The target is an anti-anti-sigma regulatory factor from Herbaspirillum.

Target sequence: MPLTQSTRDGHLRLLVNGGFTIFQAAEYKPQLLGVIDNADEMLEMDLSGVDEIDTTGLQLLLLMKREAALQYKQLFFNGISPAVQNVIDMLHLQGTFDIQPSIQGLA

Starting minibinder: MRIEELLRLIFDGDPEEAPRRVTREALRAARREVRERFERAGFGPLAERFARAQESFHAFSRALGLSPEEVEEDRRIFRRGFREALEEARR

Folding the sequences together gives this model.
């Protein structure tokens, strides 16, 4: 399943598999916005299964971050594939996407 | 060629001239143009990475249906990141 929803510890979790590019954007946009609407206080996204991402995919993630913030919900990225990491690192976007170690690692 | 000229190529196009429909042919053409411009400017080692990461920014922002405010926010974010990457490569 390219987009898989589940609940973990009472929080909505979204797993993305395959491409996250311009070719998925029109189909994925309404689904992702709907997932944010259905989230209670937070949404976790796992991008470890993403095998290709482009700037359109990054723009879709930014759209999700803006929508979650507008709704006062937290959006966490807790899995990053090599393809996603490569593009984020190249564009110096680690801070923008809050890609950080666990809270224990931050302390 | 100056880094600012490459950034203008990528981010300063006219959004009203951008195609509303994105095809695989249009994507390949945009990636090829970016690759060629980067190679000509002396950034050959980065050309393929940038071509894969970048597409015609305005055409794809329009295809995604972003508001003008969202486009400008994304433009600032990506322009800064691209500038930093190019400055690092020139070192």

All structures and binding effects here are computed rather than measured, and may be mistaken.

What follows from Phe50→Tyr/Gln54→Thr in the binder's third helix, where Phe50 rests on target Met90 and Gln54 grazes target Thr55? Predicted affinity rises, making this the current lead. Tyr50 keeps the Met90 contact, while Thr54 has no lasting partner. The contacts do not explain the gain.

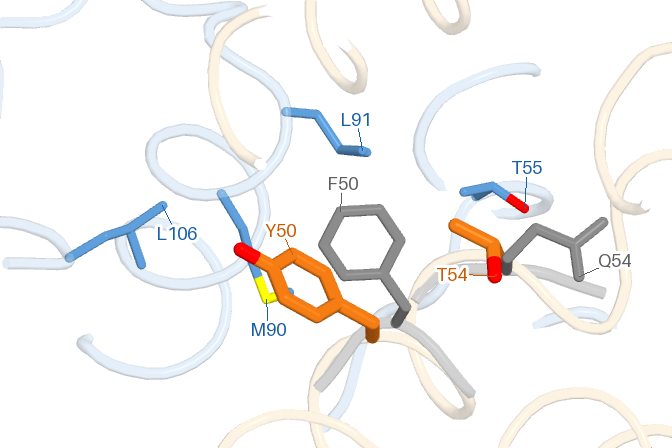
Phe50→Tyr/Gln54→Thr near target Thr55 and Met90, with old side chains gray, new ones orange and target residues blue. The close-ups each come from a single predicted structure, whose polar contacts are dashed; only those that persist from model to model count as bonds in the text.

Binder Arg49 hydrogen-bonds to target Asn86 and touches Met90, Phe57 lies against target Gln59, and Glu70 forms a salt bridge with target Arg66. How does Arg49→Glu/Phe57→Ile/Glu70→Leu fare? Predicted affinity falls sharply, and no reliable binding pose emerges. Leucine cannot keep the salt bridge, a plausible cost, though the other replacements may contribute.

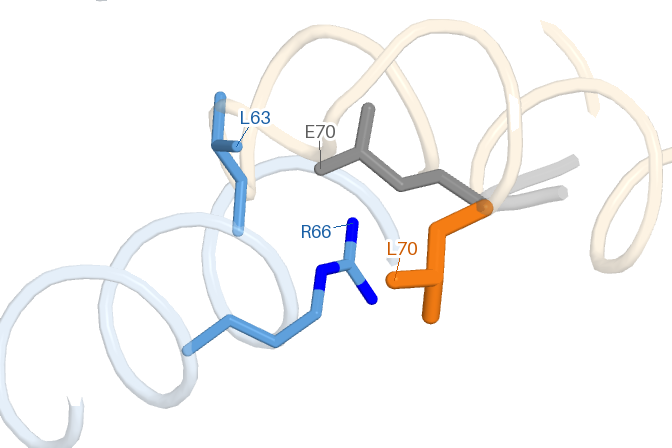
Glu70→Leu, overlaid on the earlier pose, near target Leu63 and Arg66.

In the binder's fourth helix, Phe82 touches target Leu91, while Leu86 has no steady target partner. What does Phe82→Leu/Leu86→Val do? It brings a steep fall in predicted affinity and leaves the binder's placement uncertain. Shrinking both hydrophobic side chains together may loosen the helix's packing, but neither can be blamed alone.

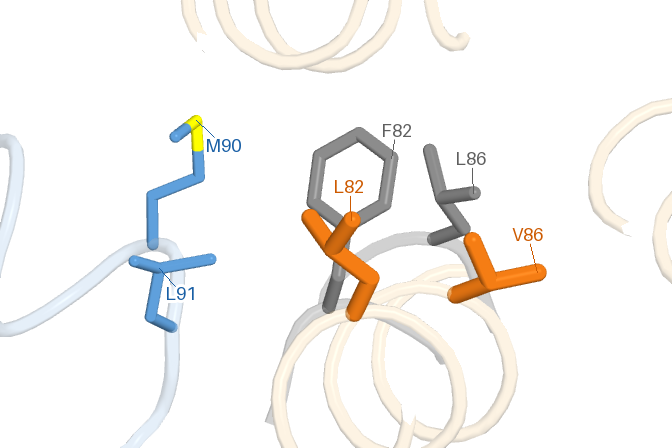
Phe82→Leu/Leu86→Val with target Met90 and Leu91.

What about Ile10→Val/Gly81→Glu, given that Ile10 in the first helix makes no steady target contact and Gly81 in the fourth skims target Met90, Leu91 and His92? Predicted affinity ends far lower, with no dependable pose. Glutamate may bring too much bulk and charge to a mostly nonpolar patch.

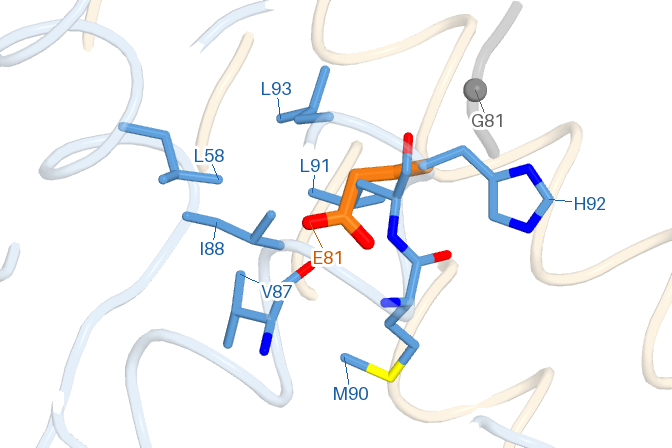
Gly81→Glu, overlaid on the earlier pose, near target Met90, Leu91 and His92.

The binder's loop residue Leu66 touches target Leu63, and Phe78 in its fourth helix nestles among target Thr55, Leu58, Gln59, Leu62 and Leu93. Where does Leu66→Tyr/Phe78→Val take the design? Predicted affinity drops heavily, and the complex cannot be modelled with confidence. Valine probably underfills the ring's pocket, and tyrosine may also fit the loop poorly.

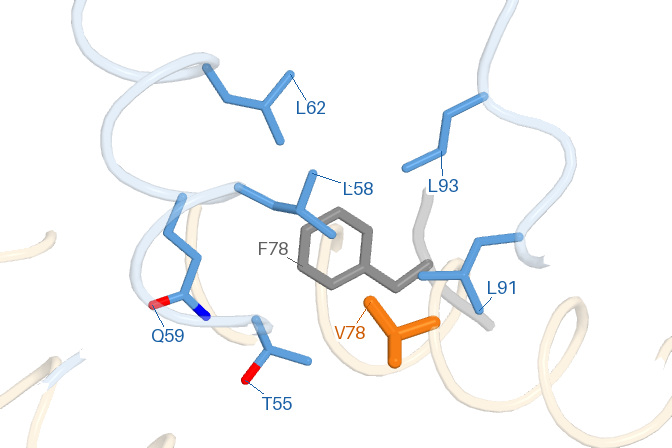
Phe78→Val among target Leu58, Gln59, Leu62 and Leu93.

How does Phe78→Tyr/Glu88→Asn play out, changing that same ring and a glutamate that hydrogen-bonds to target His92? Predicted affinity falls. Tyr78 stays in the pocket and hydrogen-bonds to the target backbone at Thr55 and Gln59 but loses Leu93, while Asn88 lets go of target His92. The new bonds may not repay those losses and the cost of burying a hydroxyl.

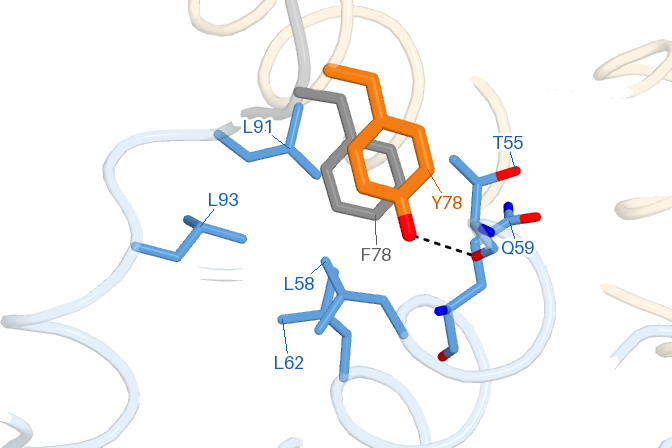
Phe78→Tyr among target Thr55, Gln59, Leu62 and Leu93.

What comes of Phe57→Ile/Leu66→Ile/Phe82→Met, at positions touching target Gln59, Leu63 and Leu91 respectively? The fall in predicted affinity is large, and no pose is trustworthy. All three side chains remain hydrophobic, which suggests that shape matters at one or more of these sites.

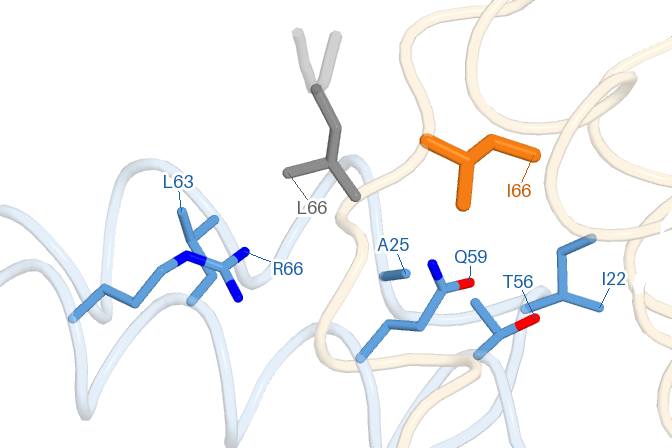
Leu66→Ile, overlaid on the earlier pose, near target Gln59, Leu63 and Arg66.

Binder Phe57 leans on target Gln59, and Phe60 in the following loop meets target Ile22, Thr56 and Gln59. What happens with Phe57→Leu/Phe60→Gln? Predicted affinity falls a long way. Leu57 only brushes Gln59, and Gln60 touches and hydrogen-bonds to target Thr55 instead. Target Leu91 also trades binder Phe82 for Tyr50. The two rings likely supply packing that a hydrogen bond cannot replace.

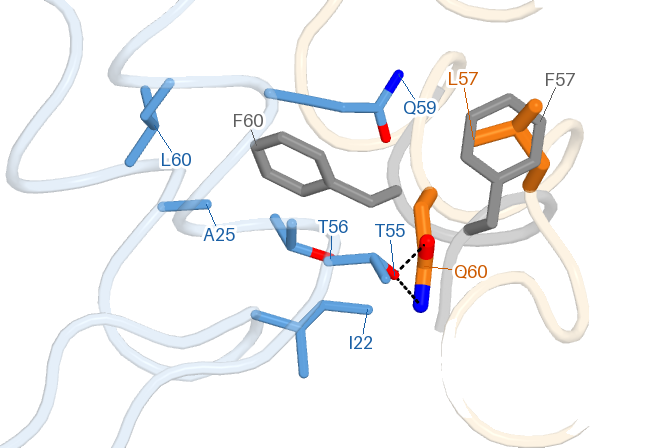
Phe57→Leu/Phe60→Gln near target Ile22, Thr55, Thr56 and Gln59.

Binder Tyr50 sits on target Met90, while loop residue Leu64 lies against target Gln59 and Leu60 and makes a backbone hydrogen bond with Lys29. Which way does Tyr50→Gln/Leu64→Asp move predicted affinity? Far down, with the pose left unresolved. Both replacements put polar groups where nonpolar surface was packed, the likely cost.

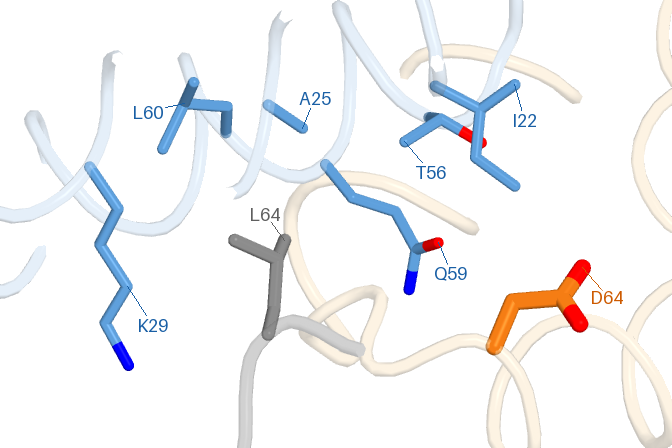
Leu64→Asp, overlaid on the earlier pose, near target Lys29, Gln59 and Leu60.

What does Leu64→Glu/Glu70→Gln bring, placing an acid near target Lys29 and neutralizing the partner of target Arg66? This round sends predicted affinity steeply down and yields no credible pose. A nearby lysine may not be enough to make a leucine's site suit a charge, though removing the salt bridge could matter as much.

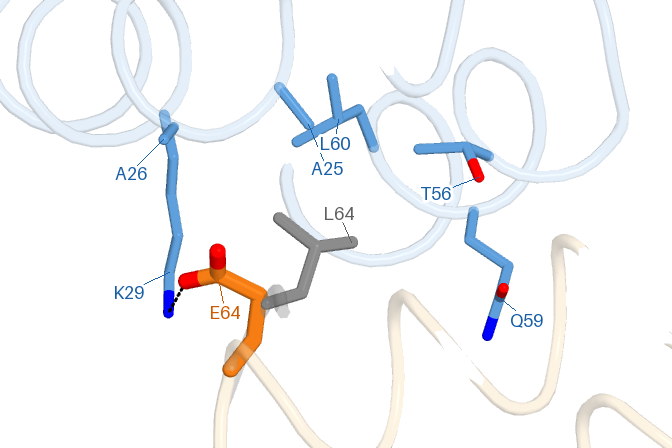
Leu64→Glu near target Ala25, Lys29 and Leu60.

Ser56 in the binder's third helix has no steady target contact, and Ala85 in the fourth lightly touches target Met90 and His92. How does Ser56→Arg/Ala85→Leu turn out? Predicted affinity plunges, and the binder has no clear placement. Either larger side chain could crowd the interface, since a small residue with few contacts need not have room to spare.

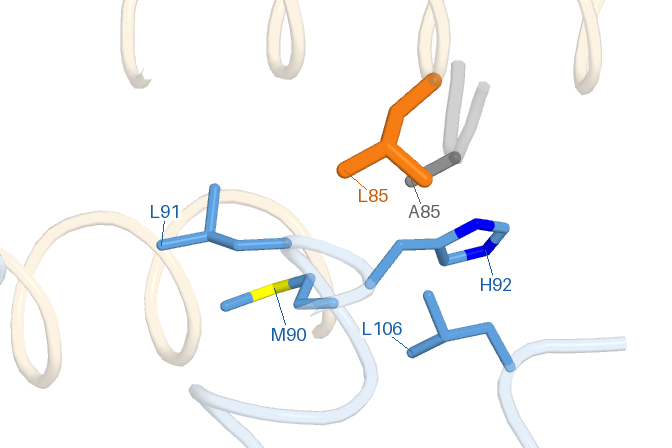
Ala85→Leu, overlaid on the earlier pose, near target Met90 and His92.

In the binder's loops, Thr23 grazes target Phe23, and Phe60 covers target Ile22, Thr56 and Gln59. What is the effect of Thr23→Tyr/Phe60→Leu? Much predicted affinity is lost, along with any reliable pose. Both rounds that remove Phe60 fare badly, suggesting that its ring matters, although neither isolates it.

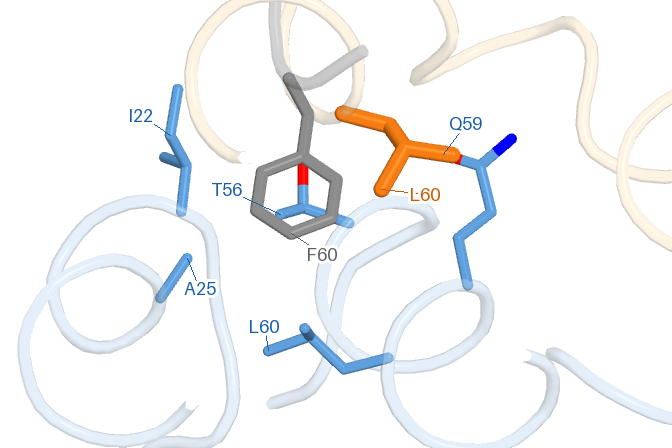
Phe60→Leu near target Ile22, Thr56 and Gln59.

And Glu17→Asp/Thr23→Ser, which shortens a loop residue with no steady target partner and trims the threonine beside target Phe23? Predicted affinity rises, and both replacements join the current lead. Neither new residue holds on to the target, but binder Ser56 now lies against target Asp54 and hydrogen-bonds to Thr55 and the backbone of Thr56. The benefit may be indirect, through a shift in how the binder sits.

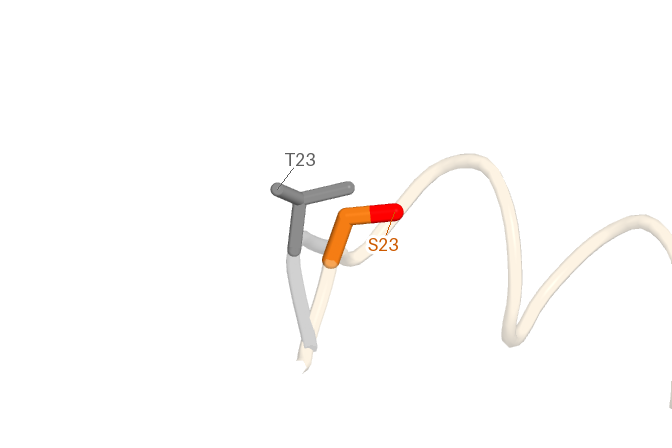
Thr23→Ser, with no target residue close enough to draw.

With binder Ser56 now touching target Ile22 and hydrogen-bonding to Asp54, Thr55 and Thr56, and Tyr50 still on target Met90, what does Tyr50→Glu/Ser56→Leu do? Predicted affinity falls far below the current lead's, and the pose is uncertain. Leucine lacks serine's hydroxyl and glutamate is a poor partner for methionine, so both may contribute.

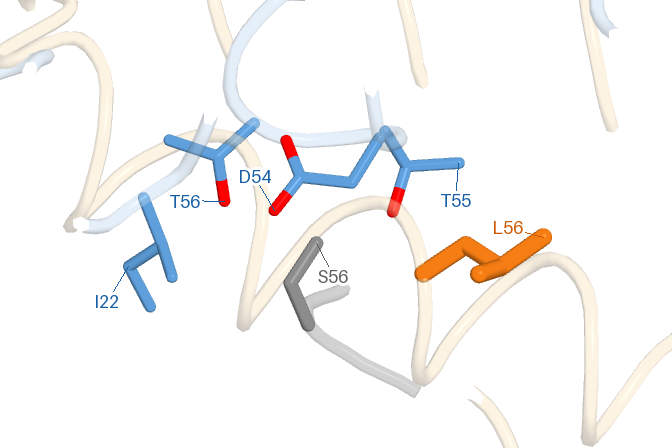
Ser56→Leu, overlaid on the earlier pose, near target Ile22, Asp54, Thr55 and Thr56.

What if the pairing is Ala18→Phe/Ser56→Leu, where loop residue Ala18 has no steady target contact? Predicted affinity falls. Neither new side chain engages the target, and binder Ala53 and Phe57 lose their backbone hydrogen bonds to target Thr55. Binder Tyr50 gains a bond to the backbone of target Met90, but binder Glu55 approaches the like-charged target Asp54. Leucine probably disrupts a snug polar fit.

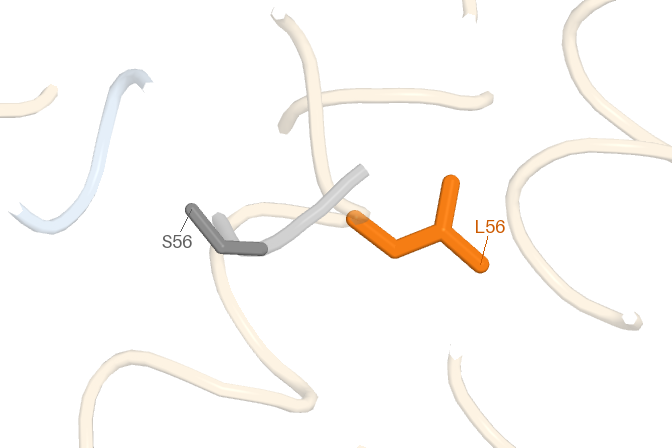
Ser56→Leu, with the old binder overlaid on the new pose and no target residue close enough to draw.

Binder Leu66 meets target Leu63, and Ile77 in the fourth helix rests on target Leu62 and Thr96. How does the design respond to Leu66→Phe/Ile77→Ser? Its predicted affinity drops sharply, with no convincing pose. Serine likely gives up hydrophobic packing, while phenylalanine may be too bulky for the loop's site.

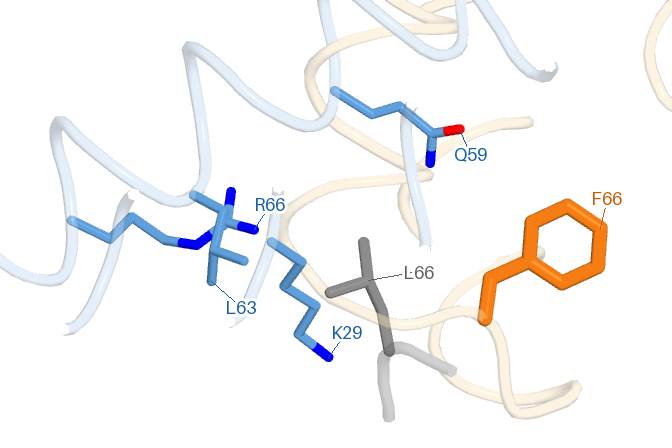
Leu66→Phe, overlaid on the earlier pose, near target Leu63 and Arg66.

Binder Gly13, in a loop, and Glu55, in the third helix, lack steady target contacts, while Phe82 touches target Leu91. What results from Gly13→Pro/Glu55→Gly/Phe82→Leu? A rise in predicted affinity makes this the current lead. Leu82 keeps the Leu91 contact, binder Arg31 gains a salt bridge with target Glu52, and Tyr50 hydrogen-bonds to the backbone of target Met90. Binder Ser56 and Ala63 lose packing against target Asp54 and Ile22, respectively. Removing an acid near Asp54 may ease repulsion, and proline may stiffen the loop, but no replacement is isolated. The earlier fall with Phe82→Leu may therefore reflect Leu86→Val or the different background.

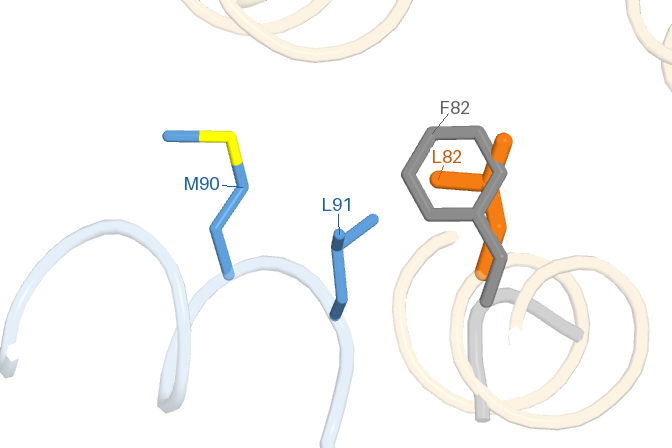
Phe82→Leu beside target Met90 and Leu91.

This last design is the best overall, with predicted affinity far above the start's. It carries Gly13→Pro/Glu17→Asp/Thr23→Ser/Phe50→Tyr/Gln54→Thr/Glu55→Gly/Phe82→Leu.

Final sequence: MRIEELLRLIFDPDPEDAPRRVSREALRAARREVRERFERAGFGPLAERYARATGSFHAFSRALGLSPEEVEEDRRIFRRGLREALEEARR

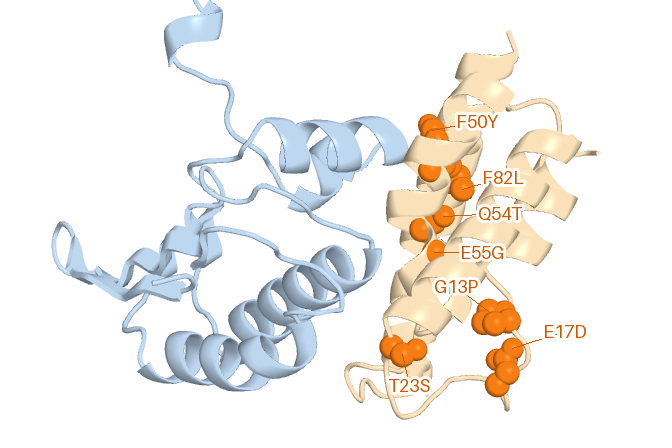
The final complex, with the target pale blue, the binder pale orange and side chains that differ from the start as orange spheres.

The predictions favor a binder with closely fitted hydrophobic side chains: Phe78 among target Leu58, Leu62 and Leu93, Phe57 on target Gln59, and Phe60 on target Ile22. Binder Leu64, Leu66 and Ile77 cover target Leu60, Leu63 and Leu62, respectively. An aromatic ring at binder position 50 suits target Met90, while position 82 can meet target Leu91 with phenylalanine or, in the final background, leucine.

Around that core, they favor a small hydrogen-bonding serine at position 56 facing target Asp54, Thr55 and Thr56. The best design also offers acids at 70 and 74 to target Arg66, arginines at 31 and 52 to target Glu52, and Glu88 to target His92. They disfavor shrinking the rings at 57, 60 and 78, putting acids or small polar groups at 50, 64 or 77, and adding bulk at 56, 81 or 85. Because every round combines replacements, each of these preferences remains an inference.